An arginine on a short loop between two helices marks this site on the DUF4267 domain-containing protein from Phenylobacterium sp. Beside it runs a leucine-rich face, bordered by further basic residues. All structures and binding changes described here come from computation, and none has been observed in an experiment.

The target sequence is: MASLPKTPAAARPTIYALGLASLAIGLIKTSRPAAIADRTGLGEADMVRTLGLREMAAGAGLLLDGGDKRWLVAHGLNSAGQVAVLLKARPSGRRQWQGLALFYGVLLGLTLADVYAAQRLRRTED

The starting design, a 68-residue minibinder, is: FLEYLLTTDEGTKELAAAVFRGVARRLYERAERDGETAEEDRFVASSLESIADNPDEFSDSFLDFFDN

Modelled complex:
């Protein structure tokens, strides 16, 4: 009956973008986990699938309850966990280095967007 | 049931599609009840449903671009 709380205006485009991107990336990781592992040198498709599931959960939370800072924190912690996992990667050749670099770039972009959204929400509270 | 969804490729793809469609449904419902964000909610919901309709095709298109 009650509708979900609307995404706060202060960071609305960023939260929509974060949520959609996280769901899309998570779906790619769960649909093609071996392909992602092969392209990054990570070597474990099961790990990629698990990361994708976690990313989708974080993205869904942002879209459904984007005003709750706990979802932004959870999304940021998920990104930090992915960095730790990517430290295990053993890329060989240019293709795998490019894939790993892309993955790190995406994680950096998502983390920066997380910080931006959190700062905007804090300014609104103030 | 949770073991199937979390430990098999087919199960996790089904879970992913269900998550996409569930979030899309919630966003469409919010758009019907709250016009302030309705355009954004419908856009994101339609995008999620488009991806969920063909998750393998979406993923393959991304990977093809990735291999440039």
């Amino acid at each position: 009956m009650a509708s979900l709380p609307k995404t706060p205006a202060a960071a609305r485009p960023t939260i929509y973008a974060l949520g959609l991107a996280s769901l899309a990336i998570g779906l790619i990781k769960t649909s093609r986990p071996a392909a992602i592992a092969d392209r990054t040198g990570l070597g474990e498709a099961d790990m990629v699938r698990t990361l994708g599931l976690r990313e989708m959960a974080a993205g869904a939370g942002l879209l459904l309850d984007g005003g709750d800072k706990r979802w932004l924190v959870a999304h940021g912690l998920n990104s930090a966990g992915q960095v730790a996992v990517l430290l295990k990667a053993r890329p060989s050749g240019r293709r795998q280095w490019q894939g790993l670099a892309l993955f790190y770039g995406v994680l950096l972009g998502l983390t920066l967007a997380d910080v931006y959204a959190a700062q905007r929400l804090r300014r609104t509270e103030d | 049931f949770l073991e199937y969804l979390l430990t098999t490729d087919e199960g996790t793809k089904e879970l992913a599609a269900a998550v996409f469609r569930g979030v899309a449904r919630r966003l469409y419902e919010r758009a019907e009840r709250d016009g302030e964000t309705a355009e954004e909610d419908r856009f994101v919901a339609s995008s999620l449903e488009s991806i969920a309709d063909n998750p393998d095709e979406f993923s393959d298109s991304f990977l093809d671009f990735f291999d440039n």

The binder's second and third helices cover the leucine-rich face, the loop between them meets the target's Lys6 and Arg12, and the fourth helix passes that arginine, the target's Arg32.

The first trial puts isoleucine in place of the binder's Thr7, aspartate in place of Ser59 and glutamine in place of Phe66. On the target, the threonine grazes Arg49, the serine touches Ile28, and the phenylalanine meets Arg39, Gly99 and Leu102. Predicted binding is about the same, so the starting design remains the current lead. Asp59 pairs with target Arg32 and hydrogen bonds to Ser31, gains perhaps offset by losing the aromatic ring.

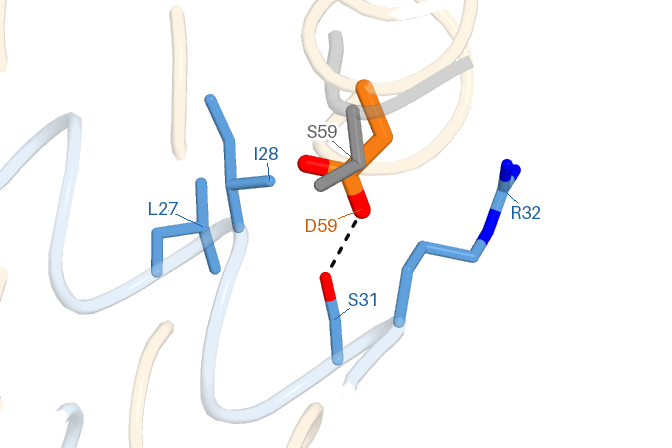
Aspartate in place of Ser59 near target Ser31 and Arg32, with the old side chain gray, the new one orange and target residues blue. Only one of the repeated predictions is pictured each time, with dashes for its possible hydrogen bonds; the discussion ignores those that don't recur across predictions.

The second trial places phenylalanine in place of Val23, which rests against target Ala60, Leu63 and Leu64, with asparagine in place of Glu40 and valine in place of Asp41, both partners of target Tyr16. Predicted affinity is far lower, and the edits are dropped. The variant cannot be placed reliably, so crowding by the ring and loss of the hydrogen bond to Tyr16 are only conjectures.

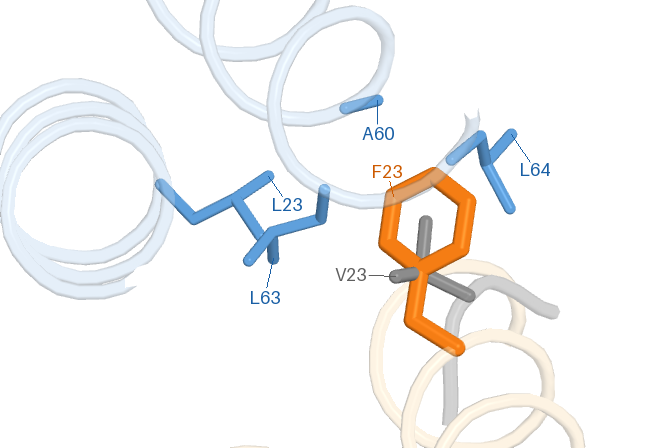
Phenylalanine in place of Val23, with target Ala60, Leu63 and Leu64.

Next come leucine in place of Ala16, glutamate in place of Ser59 and isoleucine in place of the binder's Leu63. The original residues touch target Met56, Ile28, and Arg32 with Arg39, respectively. Predicted affinity hardly moves, and the current lead stays. Leu16 reaches more of the target and Glu59 pairs with its Arg32, but the binder's Thr12 and Lys13 lose contacts, possibly cancelling the benefit.

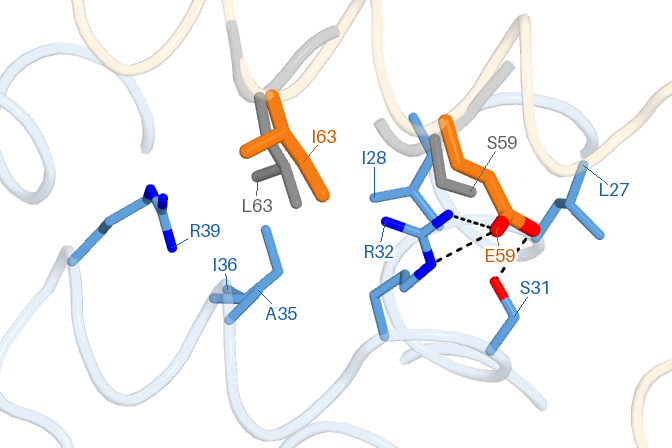
Glutamate in place of Ser59 and isoleucine in place of Leu63, near target Ser31, Arg32 and Arg39.

The fourth trial has histidine in place of Phe20, leucine in place of Glu40 and isoleucine in place of Ser59. The phenylalanine lies on target Leu23, Leu27 and Met56, the glutamate on Tyr16 and the serine on Ile28. Predicted binding is stronger, and this variant becomes the current lead. His20 hydrogen bonds to the backbone of target Leu23, Leu40 lies against target Arg12 and Tyr16, and Ile59 spans target Leu27, Ile28 and Arg32. Added nonpolar contact may help, since even arginine offers a hydrocarbon stalk, but no edit can be credited alone.

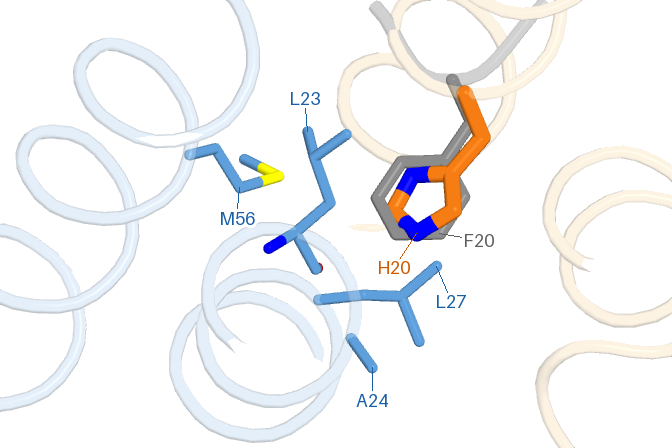
Histidine in place of Phe20, with target Leu23, Leu27 and Met56.

The fifth trial pairs threonine in place of Val44, which touches target Tyr16, Leu20 and Leu63, with phenylalanine in place of the binder's Leu63, which touches target Arg39. Predicted binding is essentially unchanged, and neither is kept. Thr44, similar in shape to valine, retains the same neighbours. Phe63 adds target Ile28, Arg32, Ala35 and Ile36, so the contacts do not explain the lack of gain.

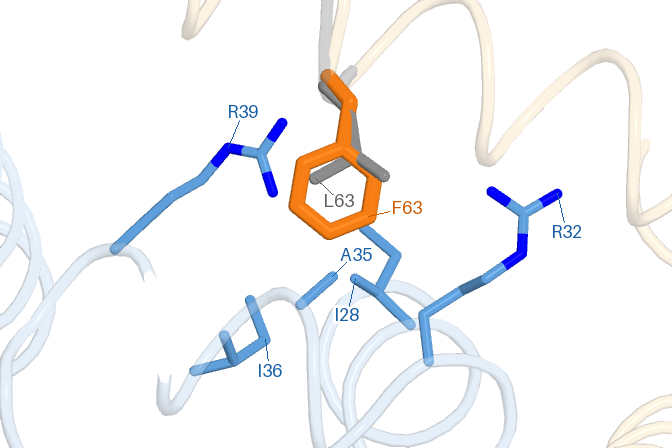
Phenylalanine in place of binder Leu63, among target Ile28, Arg32, Ile36 and Arg39.

Threonine in place of Val44 returns, now with aspartate in place of Phe1, which has no lasting contact, and serine in place of Thr12, which touches target Arg49 and hydrogen bonds to the backbone of Thr30. Predicted affinity is far higher, and all three edits enter the current lead. Ser12 hydrogen bonds to target Arg49, whose backbone partner on the binder shifts from Thr7 to Thr8. A better polar fit around this arginine is plausible, though the serine's effect is not isolated.

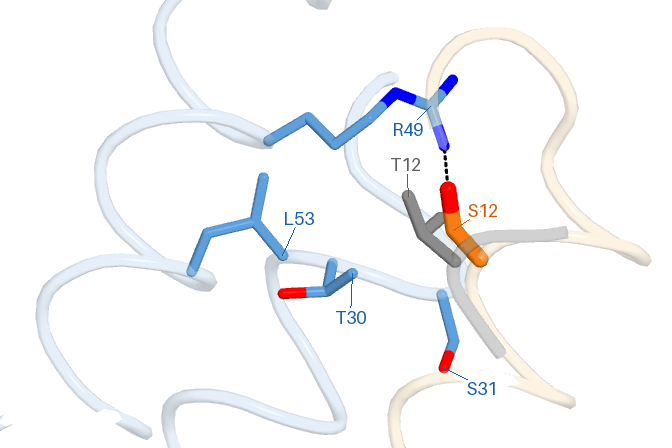
Serine in place of Thr12, beside target Thr30 and Arg49.

The seventh trial introduces tyrosine in place of both Asp9 and Asp56, and phenylalanine in place of Arg30. The aspartates pair with target Arg49 and Arg32, respectively, while the arginine hydrogen bonds to target Tyr16 and the backbone of Pro5 and Leu63. Predicted binding is much weaker, and the current lead stands. No dependable arrangement emerges, but these uncharged rings presumably cannot replace the salt bridges and hydrogen bonds.

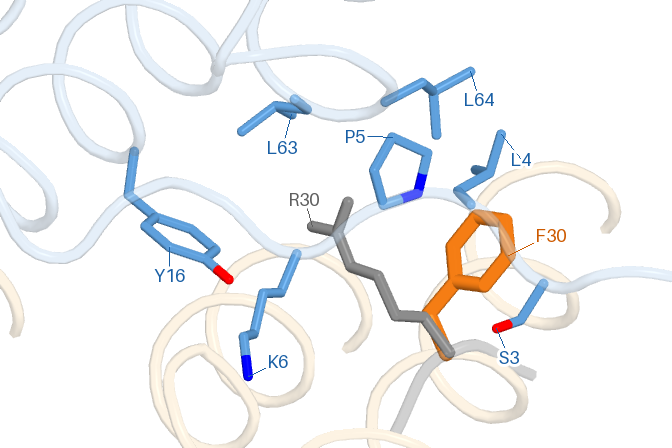
Phenylalanine in place of Arg30, overlaid on the earlier design's pose near target Pro5, Tyr16 and Leu63.

Aspartate in place of Leu40, which lies against target Arg12 and Tyr16, is then combined with glutamate in place of Arg42, which has no steady partner. Predicted affinity stays level, and the edits are set aside. Asp40 still touches target Tyr16, suggesting that leucine is not essential here.

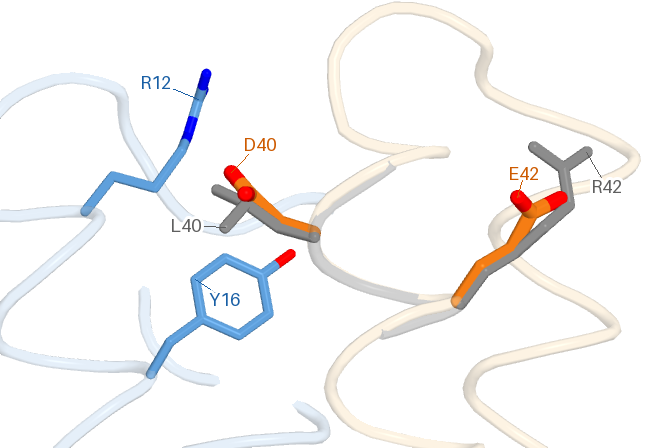
Aspartate in place of Leu40 and glutamate in place of Arg42, with target Arg12 and Tyr16.

The ninth trial uses leucine in place of His20, the hydrogen bond partner of target Leu23, and histidine in place of Phe66, which meets target Arg39, Gly99, Leu102 and Phe103. With predicted binding about equal, the current lead is retained. The new leucine still covers target Leu23 and Leu27, while His66 trades nonpolar contact for a hydrogen bond to the backbone of target Gly99. Both positions may be tolerant, or the effects may cancel.

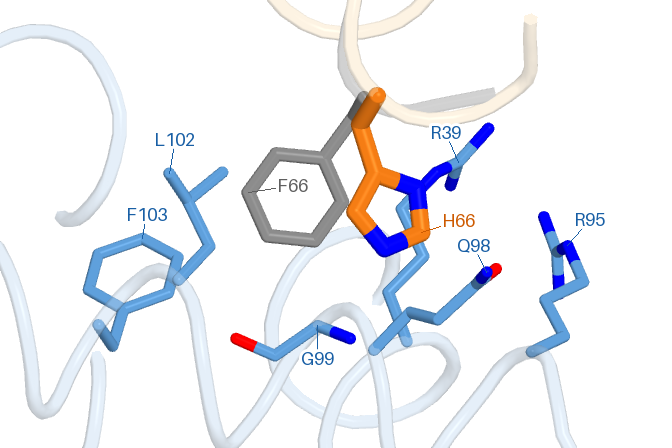
Histidine in place of Phe66, near target Arg39, Gly99 and Leu102.

In the tenth trial the binder receives valine in place of Leu27 and phenylalanine in place of Leu63. The first leucine touches target Leu63 and Leu64, the second target Ala35 and Arg39. Predicted binding is stronger, and both edits join the current lead. Val27 only brushes the target, whereas Phe63 spreads across its Ile28, Arg32, Ala35, Ile36 and Arg39. The ring made the same contacts without benefit in the fifth trial, so the gain may depend on the valine or on the edits adopted since.

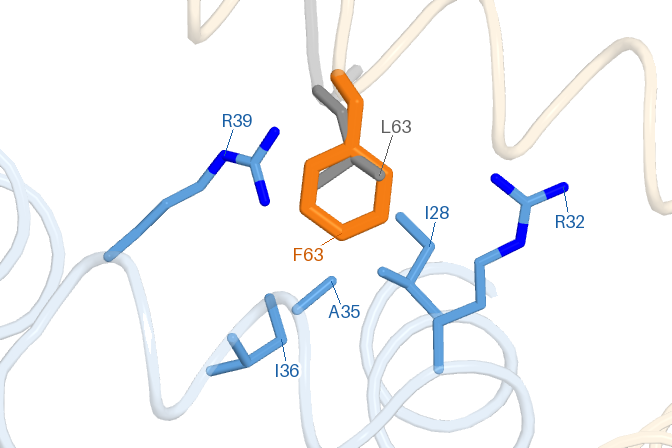
Phenylalanine in place of binder Leu63, with target Ile28, Ala35, Ile36 and Arg39.

The eleventh trial brings tryptophan in place of Thr8, glutamine in place of Asp34 and threonine in place of Ile59. On the target, the old threonine's backbone bonds to Arg49, the aspartate touches Lys6, and the isoleucine meets Leu27 and Arg32. Predicted affinity is lower, and the variant is discarded. Trp8 lacks the backbone bond, Thr59 touches only target Ile28, and both Gln34 and the binder's Glu36 part from target Lys6. Any of these losses could contribute.

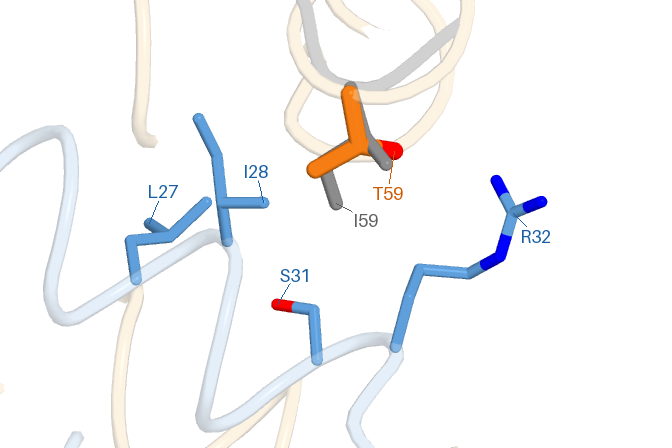
Threonine in place of Ile59, beside target Leu27, Ile28 and Arg32.

Next are glycine in place of Asp34, leucine in place of Glu36 and threonine in place of Asp60. Asp34 touches target Lys6, Glu36 forms salt bridges with target Lys6 and Arg12, and Asp60 pairs with target Arg32. The result is weaker predicted binding, so none is kept. Leu36 merely grazes target Arg12 and the other new residues make no lasting contact, which suggests that charge pairing along this basic border matters.

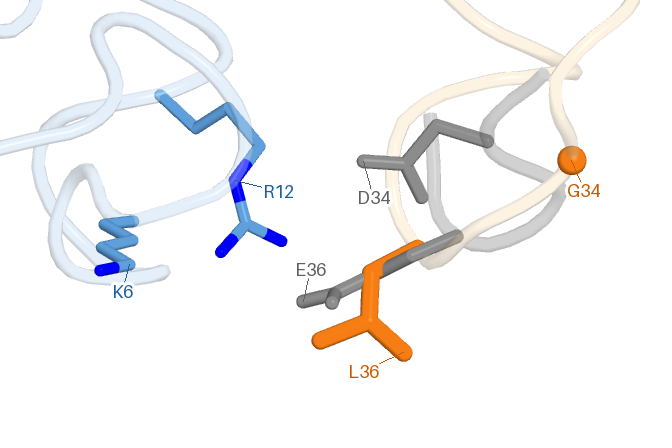
Leucine in place of Glu36 and glycine in place of Asp34, with target Lys6 and Arg12.

The thirteenth trial has alanine in place of Val27, lysine in place of Arg33 and serine in place of Leu48. The valine skims target Leu4, Leu63 and Leu64, the arginine touches Ser3, and the leucine covers Leu20 and Leu23. Predicted affinity falls, and the current lead holds. Ala27 and Lys33 have no steady partners, and Ser48 scarcely reaches the target leucines. Lost packing may loosen the second helix, where the binder's His20, Arg26 and Arg30 also give up contacts.

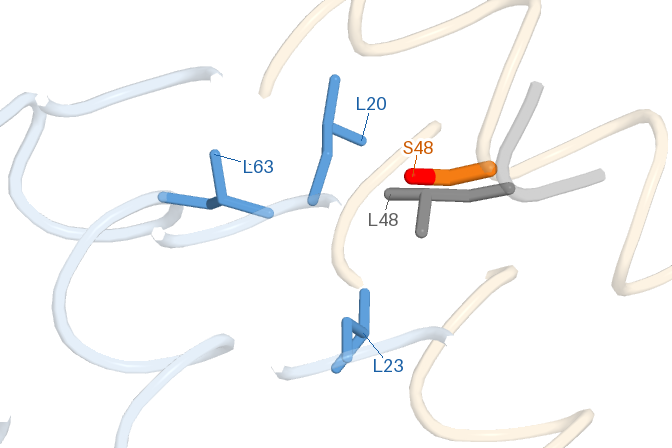
Serine in place of Leu48, near target Leu20, Leu23 and Leu63.

Arginine in place of Lys13, a neighbour of target Ser31, then accompanies asparagine in place of Glu36, the partner of target Lys6 and Arg12. Binding is predicted to be weaker, and the pair is dropped. Arg13 preserves the lysine's contact, but the shorter, neutral Asn36 forms no salt bridge, making it the likelier cause.

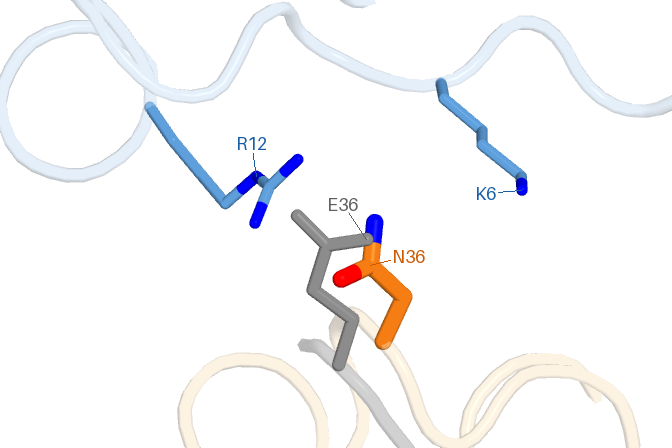
Asparagine in place of Glu36, with target Lys6 and Arg12.

The fifteenth trial puts tryptophan in place of Ser12, arginine in place of Ala16 and valine in place of Ser47. Ser12 hydrogen bonds to target Arg49, Ala16 faces target Leu27 and Met56, and Ser47 touches target Leu20. Predicted affinity is lower, leaving the current lead unchanged. Val47 keeps its neighbour, Trp12 reaches target Leu53, and Arg16 bonds to target Thr30 and Ser31. However, binder positions 8 and 12 lose their hydrogen bonds to target Arg49, so the added bulk probably disturbs a more useful arrangement.

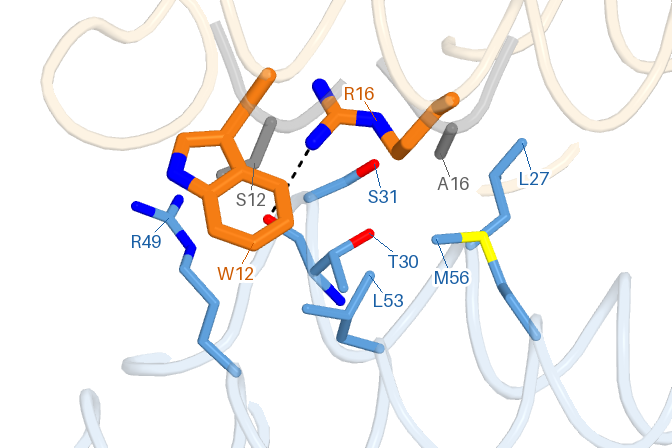
Arginine in place of Ala16 and tryptophan in place of Ser12, near target Thr30, Ser31 and Arg49.

Tryptophan in place of Arg30, which bonds to the target's backbone and Tyr16, comes next with phenylalanine in place of Leu48, which covers target Leu20 and Leu23. Predicted binding is far weaker, and both are rejected. Trp30 lies against target Pro5, Leu63 and Leu64 without hydrogen bonding, while Phe48 adds target Gly19 and Leu63. Packing appears a poor substitute for arginine's hydrogen bond donors, although crowding by Phe48 is also possible.

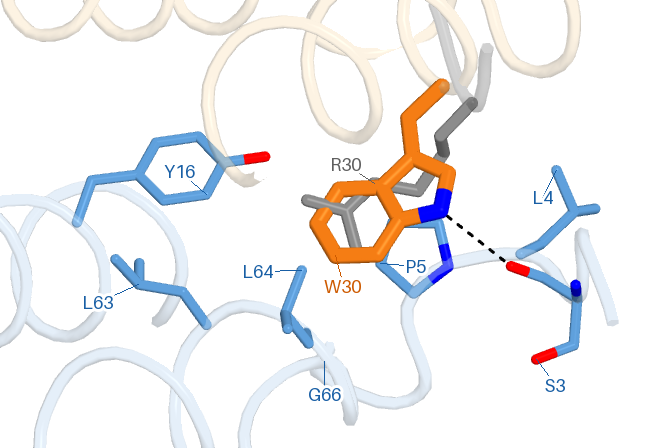
Tryptophan in place of Arg30, among target Pro5, Tyr16, Leu63 and Leu64.

The seventeenth trial sets valine in place of both Leu40, next to target Arg12 and Tyr16, and Phe58, next to target Ala24 and Ile28. Little changes in predicted affinity, and the current lead stays. The valines keep target Tyr16 and Ile28, respectively, which may be all the packing these positions need.

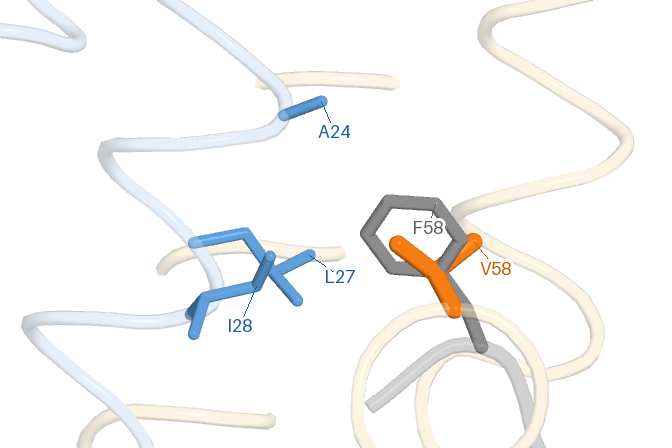
Valine in place of Phe58, with target Ala24, Leu27 and Ile28.

The binder then takes aspartate in place of both Thr7 and Glu36, and tyrosine in place of Ile59. On the target, the threonine skims Arg49, the glutamate bridges Lys6 and Arg12, and the isoleucine meets Leu27 and Arg32. Predicted binding weakens, and the edits are not retained. Asp7 stays marginal, and Asp36 pairs with target Lys6 but holds Arg12 only through a backbone hydrogen bond. Tyr59 occupies target Ile28, Arg32, Ala35 and Ile36, apparently displacing the binder's Phe63. The shorter acid or the competing rings could be responsible.

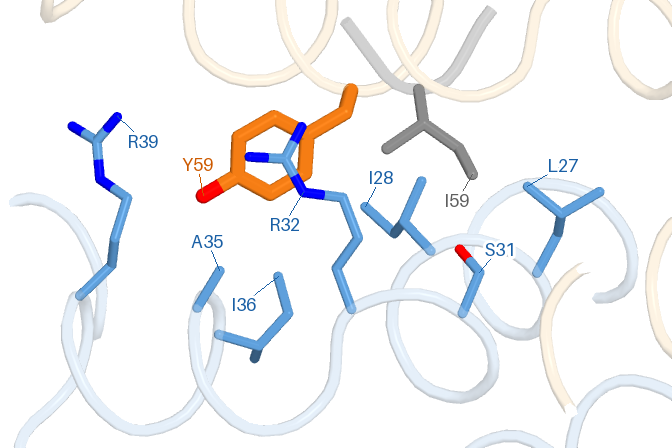
Tyrosine in place of Ile59, near target Ile28, Arg32, Ala35 and Ile36.

The nineteenth trial combines methionine in place of Phe58, which touches target Ala24 and Ile28, with alanine in place of Phe66, which meets target Arg39, Gly99 and Leu102. Predicted affinity is much the same, and neither edit is adopted. Met58 adds target Leu27, while Ala66 hardly reaches target Leu102, again suggesting that the ring at binder position 66 is dispensable.

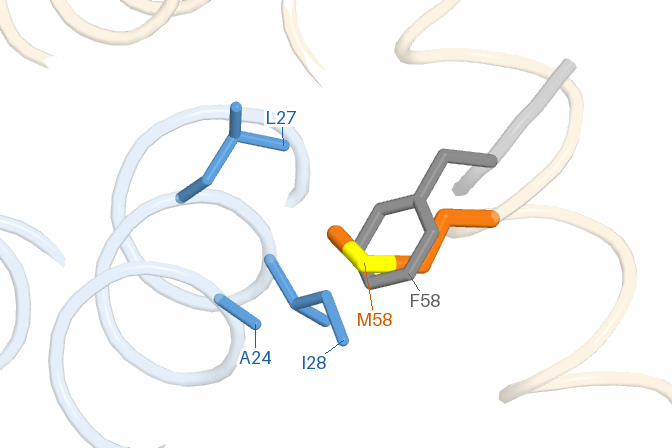
Methionine in place of Phe58, beside target Ala24, Leu27 and Ile28.

The best design overall is the one from the tenth trial, with far stronger predicted binding than the start. It carries Asp1, Ser12, His20, Val27, Leu40, Thr44, Ile59 and Phe63.

Its sequence is: DLEYLLTTDEGSKELAAAVHRGVARRVYERAERDGETAELDRFTASSLESIADNPDEFIDSFFDFFDN

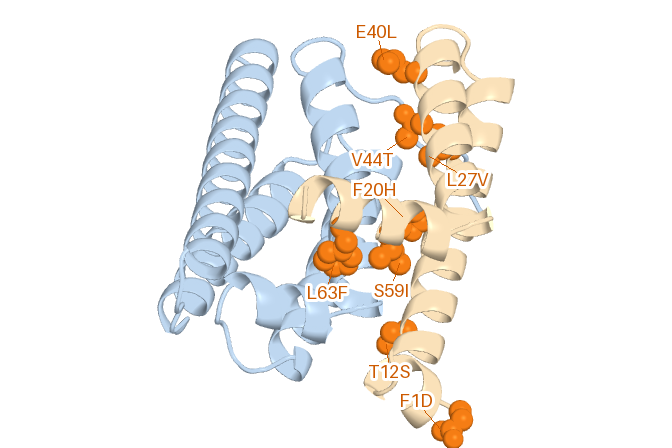
The whole final complex, with the target pale blue, the binder pale orange and side chains that differ from the start as orange spheres.

The predictions favor a binder with moderate nonpolar side chains over the target's leucines and well-placed polar groups around them, though grouped edits make each assignment an inference. Binder Val23 and Leu48 supply central packing. At one end, Arg30 bonds to the target's backbone and Tyr16, and Glu36 has the charge and length to pair with target Lys6 and Arg12. Every variant replacing Arg30 or Glu36 has lower predicted affinity. Elsewhere, Asp9 and a small polar Ser12 suit target Arg49, Asp56 and Asp60 complement target Arg32, and Ile59 and Phe63 pack beside that arginine. Binder positions 20, 40, 58 and 66 appear more permissive. The predictions argue against neutralizing those acids, putting a small polar residue at binder position 48, or placing large rings at positions 12, 23, 30 and 59, even where the rings add contact.